# Side-chain changes in a minibinder against tungsten formylmethanofuran dehydrogenase

The surface that the binder covered on its target, a tungsten formylmethanofuran dehydrogenase sequence from Sphingobacterium (possibly a single domain), consisted of strands bordered by helices and loops. It was rich in aromatic residues and histidines, with several acidic side chains in the loops.

Target sequence: MKKLQYNIDIIAPKELVADQMIGKETYPKWTTPFSPTSDFEGGWNKGNKIKFTSLDEHGKKHGVLAEIVEHIPHQFITMHHYGYLHGDQEITEGPELAGWENSFENYYFEEKEGVTTVRVEVTDDGEHSEHMNEIWPKALEKLKAMCEG

Starting sequence of the 72-residue minibinder: MKFTENFLRRMLEKAVKEGGLNSTVVVSPGLVVIFNEDTVTLTAIISISVYFKEYTYEEFRELLRRFGVPPQ

Predicted structure:
Amino acid sequence: MKKLQYNIDIIAPKELVADQMIGKETYPKWTTPFSPTSDFEGGWNKGNKIKFTSLDEHGKKHGVLAEIVEHIPHQFITMHHYGYLHGDQEITEGPELAGWENSFENYYFEEKEGVTTVRVEVTDDGEHSEHMNEIWPKALEKLKAMCEG
Amino acid sequence: MKFTENFLRRMLEKAVKEGGLNSTVVVSPGLVVIFNEDTVTLTAIISISVYFKEYTYEEFRELLRRFGVPPQ
Repeated sequence: MKKLQYNIDIIAPKELVADQMIGKETYPKWTTPFSPTSDFEGGWNKGNKIKFTSLDEHGKKHGVLAEIVEHIPHQFITMHHYGYLHGDQEITEGPELAGWENSFENYYFEEKEGVTTVRVEVTDDGEHSEHMNEIWPKALEKLKAMCEG
Repeated sequence: MKFTENFLRRMLEKAVKEGGLNSTVVVSPGLVVIFNEDTVTLTAIISISVYFKEYTYEEFRELLRRFGVPPQ
């Protein structure tokens, strides 16, 4: 498995940037390129379970199920994707999930001279890159605008 | 949420090549096509989001034709 990486430089303190990225009120605002109804349920502390949710065109809830493996405040967050949500059903094993249980997503925050670099790493096998390469940069530009505005 | 045309085309190509009634085709981890009795389901996990789309077989054949994916 290889990783996709996305970076953006944001003229703001890393504490502000990290808090905006994972904030309950702010997360839905910068993640709209993924879905206009993007949200999360759960927590960001080490060991917490978290669901990244959205609604499809029929109003049915879907989501990514993750566990926070490590969280050093304003420095980095590592999460392990362990399944997905389809309506009321959590899918954590079986052919639909094949290999997804080895998937990680990492956020890094580093500040130098008043500029925070956000680095996002996502596990990929080469099949997701075209779609992620379109979405992640757009989402990070929204985060930048939100932090700098 | 929608897929890009090239991404969807490659996903459909593998699904048609490997799939059959009541089968599940894993294109890659988190990219799955399920051939149910009456419908075809596409599931894609894109980082922090899941796309889920269900087609009748008539709709699925139309999708293949529109994206230039030959049936098996």

All structures and changes in binding were computed, and none was measured in the laboratory. Each variant was built on and compared with the current lead, initially the starting design. Changes always refer to binder residues.

## The third and fourth strands and the first helix

Swapping in I46A left the design an equally good predicted binder. On the binder's third strand, both isoleucine and alanine lay against target H128 and M132, suggesting that a small side chain sufficed in this setting. Elsewhere, binder V26 gained contact with target P95, while binder L31 lost target H128. The change was not kept.

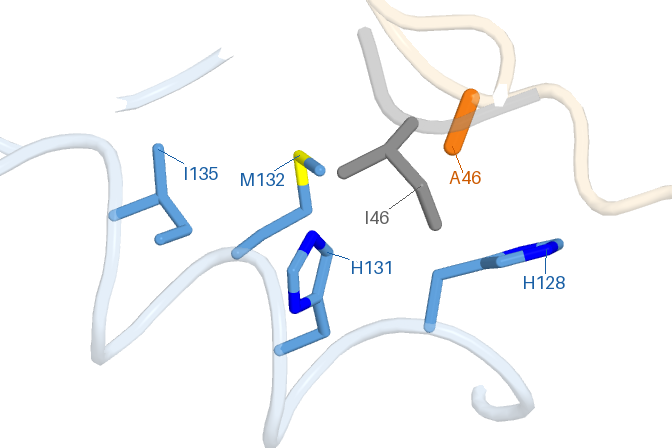
I46A, with the old side chain in gray, the new one in orange, and target H128, H131, M132 and I135 in blue. Each close-up shows one of several predicted models, with close polar atoms joined by dashes; the text counts only contacts that most of the models share.

V50Q had essentially no effect on predicted binding. The fourth-strand valine rested on target H62 and G63. Glutamine kept these contacts, reached target V64, and hydrogen-bonded to target S54 and the backbone of target F52. The new bonds may only have repaid the cost of taking the amide out of water, and valine was retained.

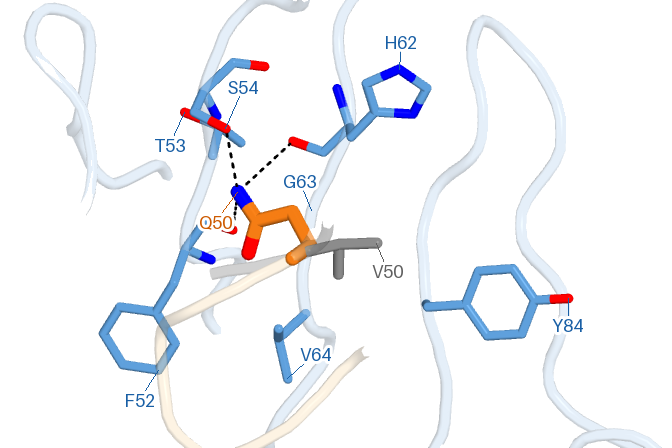
V50Q with target F52, S54, H62, G63 and V64.

The N6M variant's modelled engagement with the target remained steady. Asparagine, in the binder's first helix, had no consistent partner on the target, and methionine only grazed target E130. The position appeared too peripheral for the extra hydrophobic length to matter, and the lead stood.

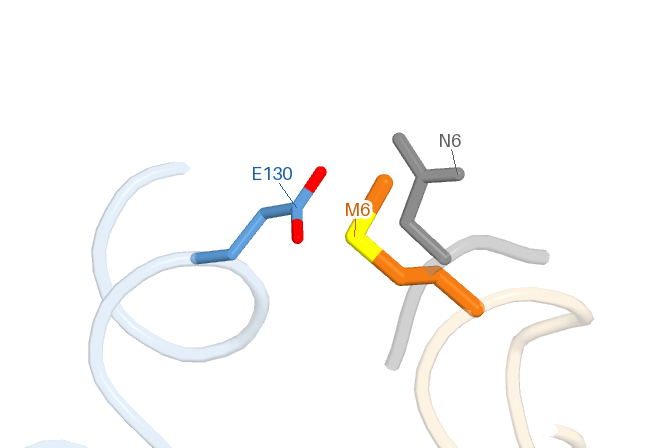
N6M beside target E130.

## The loops and their neighbouring strands

Swapping in I48L gave a binder predicted to be about as good as the lead. In the loop between the binder's third and fourth strands, isoleucine sat among target Y27, F34 and F52. Leucine kept those aromatic partners and also met target E105 and W136, while binder T4 and F7 reached target E130 and H131, respectively. The site seemed to accept either isomer, and isoleucine stayed.

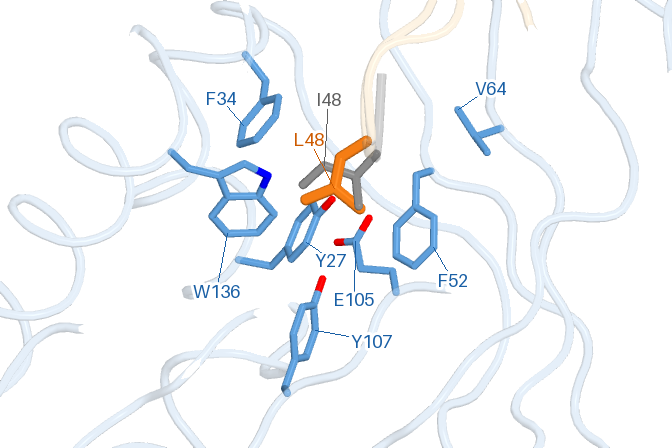
I48L among target Y27, F34, F52, E105 and W136.

I48A greatly weakened predicted binding and was rejected. The variant could not be placed reliably on the target, so its contacts were unknown. Alanine probably left empty much of the space that isoleucine had filled between the rings of target Y27, F34 and F52.

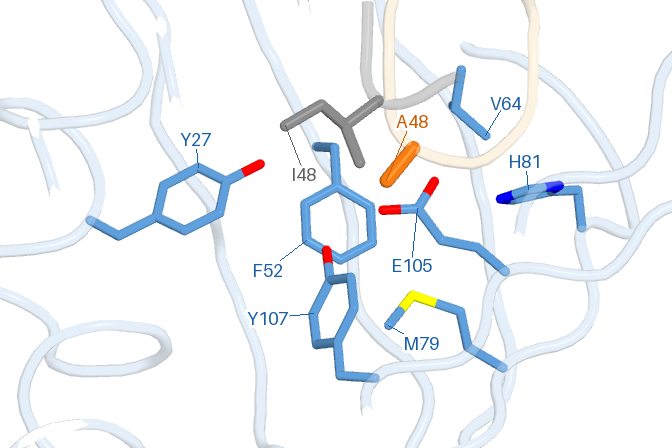
I48A with target Y27, F52, V64 and Y107.

The S47N variant's computed engagement fell sharply, and the lead was unchanged. Serine, in the same binder loop, had hydrogen-bonded to target E105 and W136 and touched target V122. With asparagine, no dependable arrangement of the complex emerged. A hydroxyl can both donate and accept a hydrogen bond in very little space, a geometry that the longer amide may have been unable to reproduce.

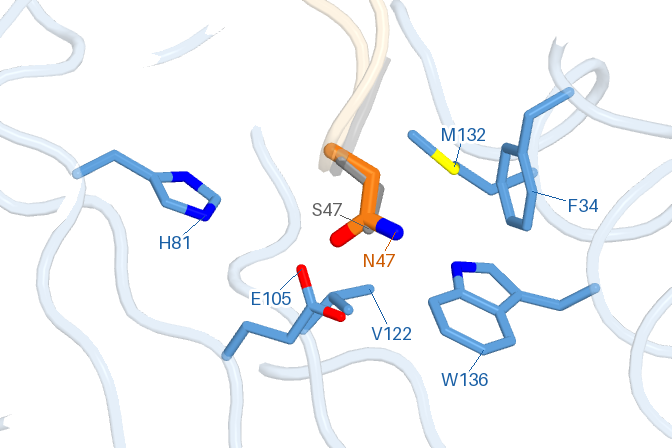
S47N with target E105, V122 and W136.

Swapping in L31Y left predicted binding about the same. The second-strand leucine touched target H128, whereas tyrosine spread across target E127, H128 and H131 and hydrogen-bonded to H131. Binder T4 also met target E130. The contacts did not explain why this broader footprint brought no benefit, and the change was dropped.

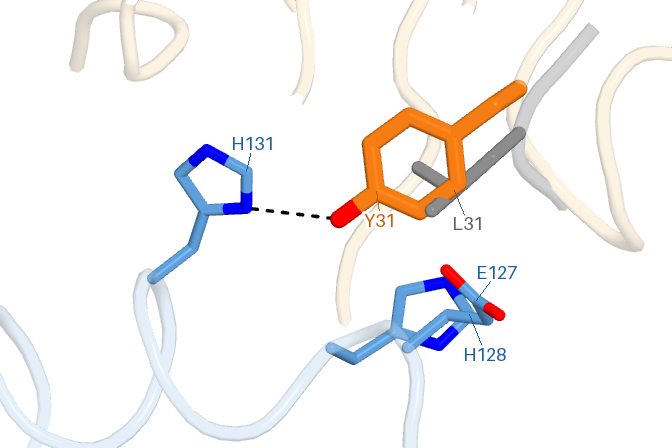
L31Y beside target E127, H128 and H131.

P29N made no appreciable difference to computed binding. The loop proline lay against target D125. Asparagine kept that contact, added target G99, and formed backbone hydrogen bonds to target D125 and H128. Greater loop flexibility may have offset these additions, and the lead kept its proline.

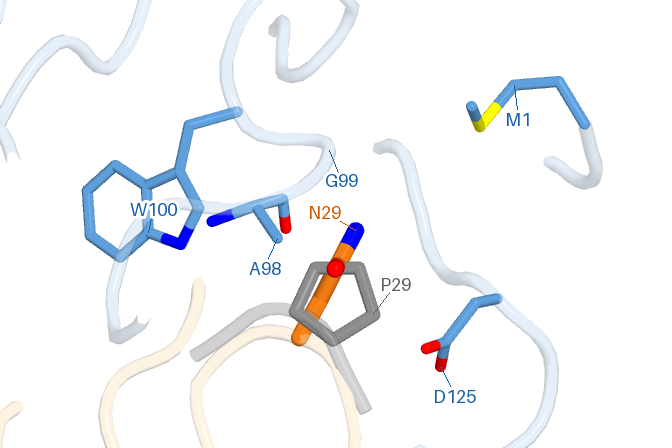
P29N with target G99, W100 and D125.

The I46P/I48L variant's predicted engagement faded, and it was discarded. Binder I46 had contacted target H128 and M132, and binder I48 the aromatic cluster, but the variant's placement was uncertain. Because I48L alone had been tolerated, proline was the likelier cause. It lacks a backbone amide hydrogen and could have distorted the strand leading into binder S47.

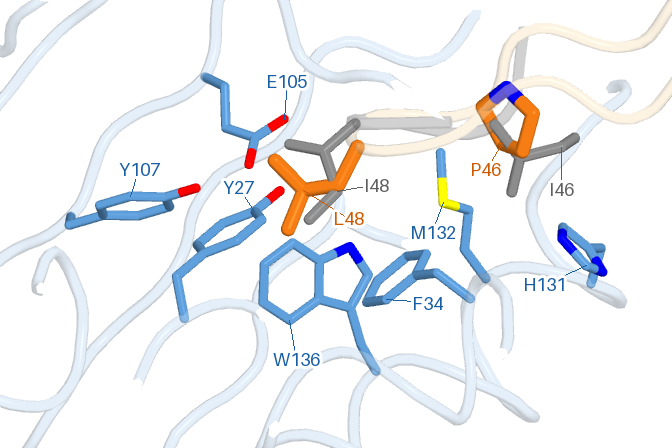
I46P/I48L with target Y27, F34, H131, M132 and W136.

Swapping in I48M produced a weaker predicted binder, which was not kept. No trustworthy model showed whether methionine still reached target Y27, F34 and F52. Taken with the leucine and alanine results, this suggested that the aromatic cluster preferred a bulky, branched aliphatic side chain to either a small one or a flexible, unbranched one.

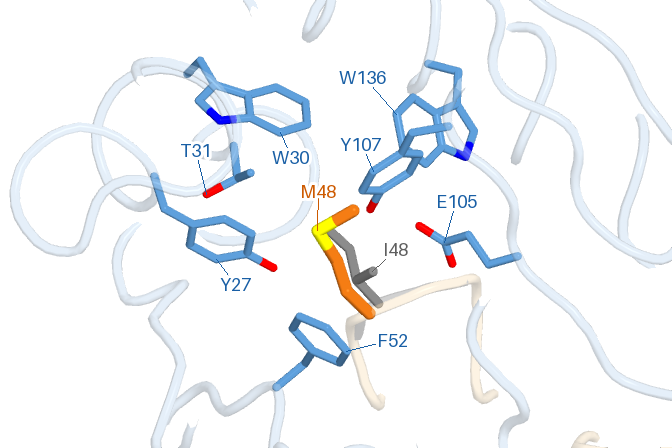
I48M with target Y27, T31, F52 and W136.

S47F weakened predicted binding, and serine was retained. The variant had no well-defined position on the target. Phenylalanine could not have supplied serine's hydrogen bonds to target E105 and W136, and it probably crowded the site. Both larger replacements had thus scored as losses, although the contacts did not reveal why asparagine cost more.

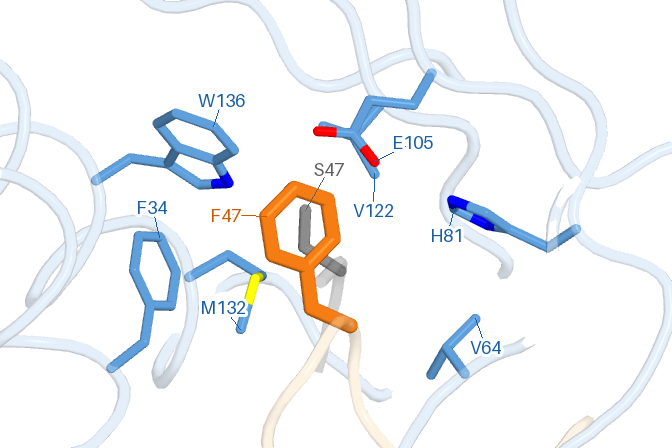
S47F with target F34, E105, V122 and W136.

The R10T/V26F variant's modelled engagement declined, and neither change was adopted. In the lead, binder R10 on the first helix only brushed target E127, and binder V26 on the first strand only brushed target P95. The variant gave no reliable complex. Removing a positive charge near an acidic loop or forcing a ring onto the strand could each have been responsible.

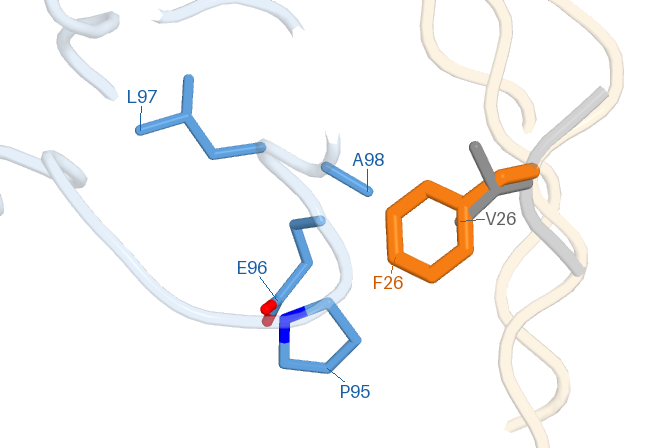
V26F, with the variant laid onto the earlier design's pose, near target P95, E96, L97 and A98.

## The face of the binder's sheet

Swapping in V32F made the design a much stronger predicted binder. On the second strand, valine had contacted target E96, and phenylalanine kept this contact while extending to target Y84. The ring probably bridged a gap that valine was too short to fill and gave the tyrosine an aromatic partner. Binder T4, F7 and I45 also gained contacts with target E130, H131 and V64, respectively, suggesting a closer fit overall. This variant became the current lead.

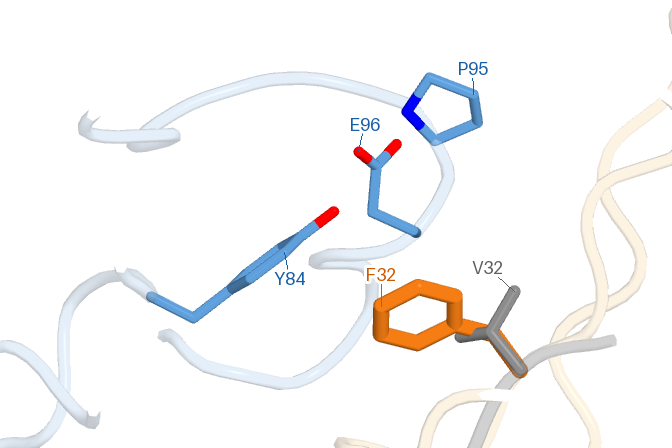
V32F with target Y84, P95 and E96.

I46A, now made on the V32F lead, weakened predicted binding and was not kept. Isoleucine lay against target H131 and M132, and alanine against target H128 and M132. Binder F7, T24 and S47 lost contact with target H131, E96 and F34, respectively, although binder S47 gained target V122 and binder I48 gained target W136. The same change had been neutral in the starting design, so the fit adopted with binder F32 may have depended more on bulk at position 46.

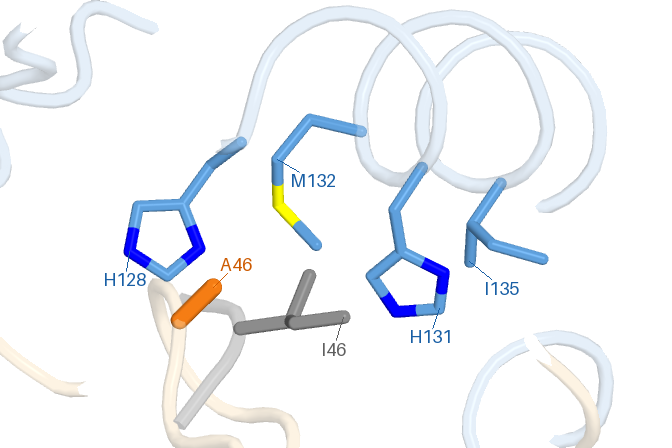
I46A with target H128, H131, M132 and I135.

The I46Y/I48F variant's computed engagement dropped steeply, and both isoleucines stayed. Tyrosine kept target M132 but exchanged target H131 for H128. Phenylalanine kept target T31, F34 and F52 but exchanged target Y27 for W136. Binder F7 moved from target H131 to E127, and binder I45 lost target V64. The rings flanking binder S47 may have been too bulky to seat well, though their separate effects were unresolved.

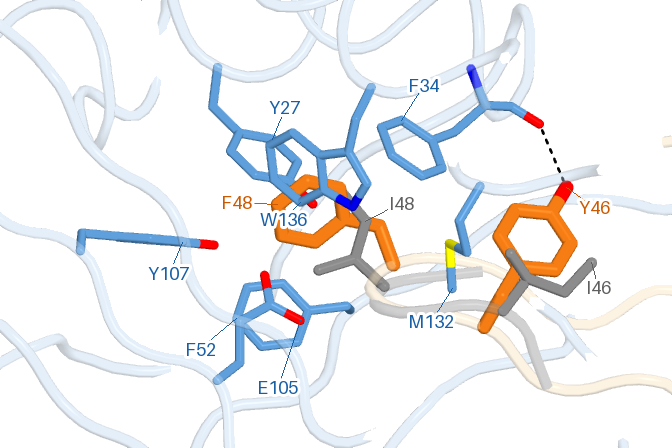
I46Y/I48F with target Y27, F34, F52, M132 and W136.

Swapping in I34M/F52Y left an equally good predicted binder. On the second strand, isoleucine skimmed target E96, and methionine made similarly faint contact with target Y84 and E96. On the fourth strand, either ring rested on target H62 and H86. Binder T24 lost target P95 and E96, and binder P29 lost target G99, without evident cost. Both changes largely preserved the local chemistry, and neither was carried forward.

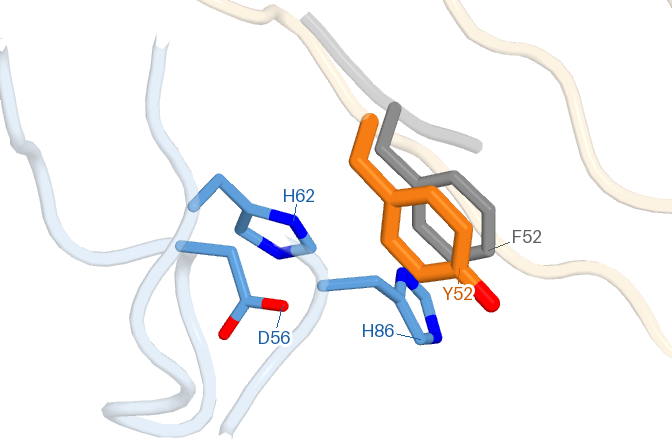
Binder F52Y with target D56, H62 and H86.

## The target's acidic loop and the interface rim

P29L/F52S improved predicted binding. In the current lead, the loop proline contacted target G99. Leucine additionally reached target M1, W100, T123, D124 and D125, and made a backbone hydrogen bond to D125. Serine at binder position 52 gave up the ring's packing against target H62 and H86, keeping only a marginal contact with H62, and binder S47 lost target F34. The leucine's wider reach was a plausible source of the gain, but neither change was tested alone. Both passed into the new lead.

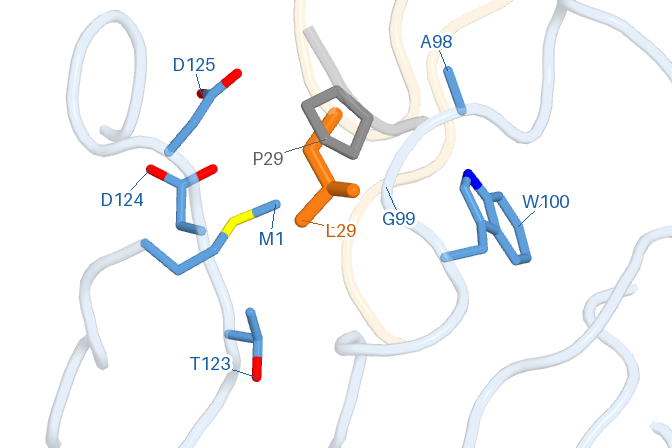
P29L with target M1, G99, W100, T123, D124 and D125.

The F7Q variant's predicted engagement intensified. Phenylalanine in the binder's first helix had leaned on target H131, whereas glutamine hydrogen-bonded to both the side chain and the backbone of target E127. Binder S28 also gained a hydrogen bond to target E127, and binder K2 and G30 formed backbone hydrogen bonds with target H131 and H128, respectively. Binder M1, T4 and L29 lost their respective contacts with target I135, E130 and W100. A polar network apparently suited this charged rim better than the packing it replaced, and the variant became the current lead.

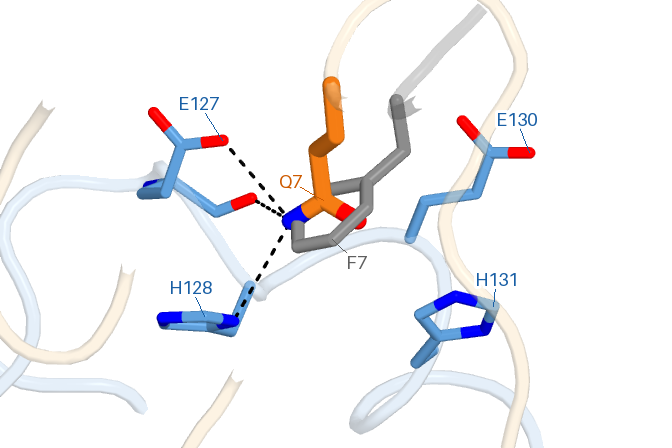
F7Q with target E127, H128, E130 and H131.

Swapping in K2T/L31P left a much weaker predicted binder, and the pair was rejected. Binder K2, in the N-terminal loop, had made a backbone hydrogen bond to target H131, and binder L31 had rested on target E127. The variant could not be positioned with any certainty. Threonine could in principle have kept a backbone bond, whereas proline may have disrupted the second strand beside binder F32, but the two effects were not separated.

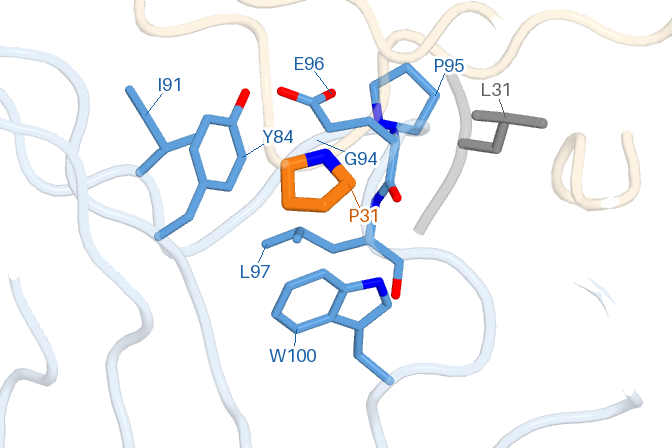
L31P, with the variant laid onto the earlier design's pose, shown with target Y84, P95, E96 and W100.

## The interface as a whole

The best design of the series carried F7Q/P29L/V32F/F52S. It was predicted to bind far better than the starting design, and its interface was modelled with confidence.

Final sequence: MKFTENQLRRMLEKAVKEGGLNSTVVVSLGLFVIFNEDTVTLTAIISISVYSKEYTYEEFRELLRRFGVPPQ

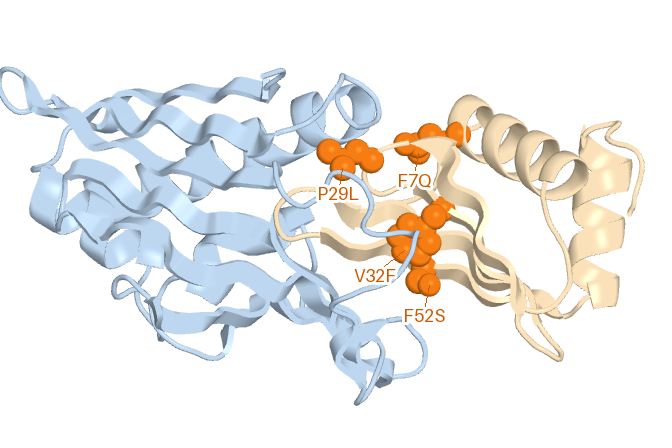
The final complex, with the target in pale blue, the binder in pale orange, and side chains that differ from the start as orange spheres.

At the core of the interface, the predictions favored serine at binder position 47, hydrogen-bonded to target E105 and W136, and a branched aliphatic residue at position 48 against target F34 and F52. Isoleucine and leucine served about equally there. On the sheet, they favored phenylalanine at binder position 32, spanning target Y84 and E96. Once that ring was present, isoleucine was preferred to alanine at position 46, beside target M132.

At the rim, the predictions favored glutamine at binder position 7 as a hydrogen-bonding partner for target E127, and leucine at position 29 in combination with serine at position 52. Binder positions 6, 31 and 50 accepted methionine, tyrosine and glutamine, respectively, without benefit, so added contacts alone did not imply stronger predicted binding.

The predictions argued against asparagine or phenylalanine at binder position 47 and against alanine or methionine at position 48. They also disfavored paired aromatic rings at positions 46 and 48, the R10T/V26F combination, and both combinations that put a proline into a strand at the interface.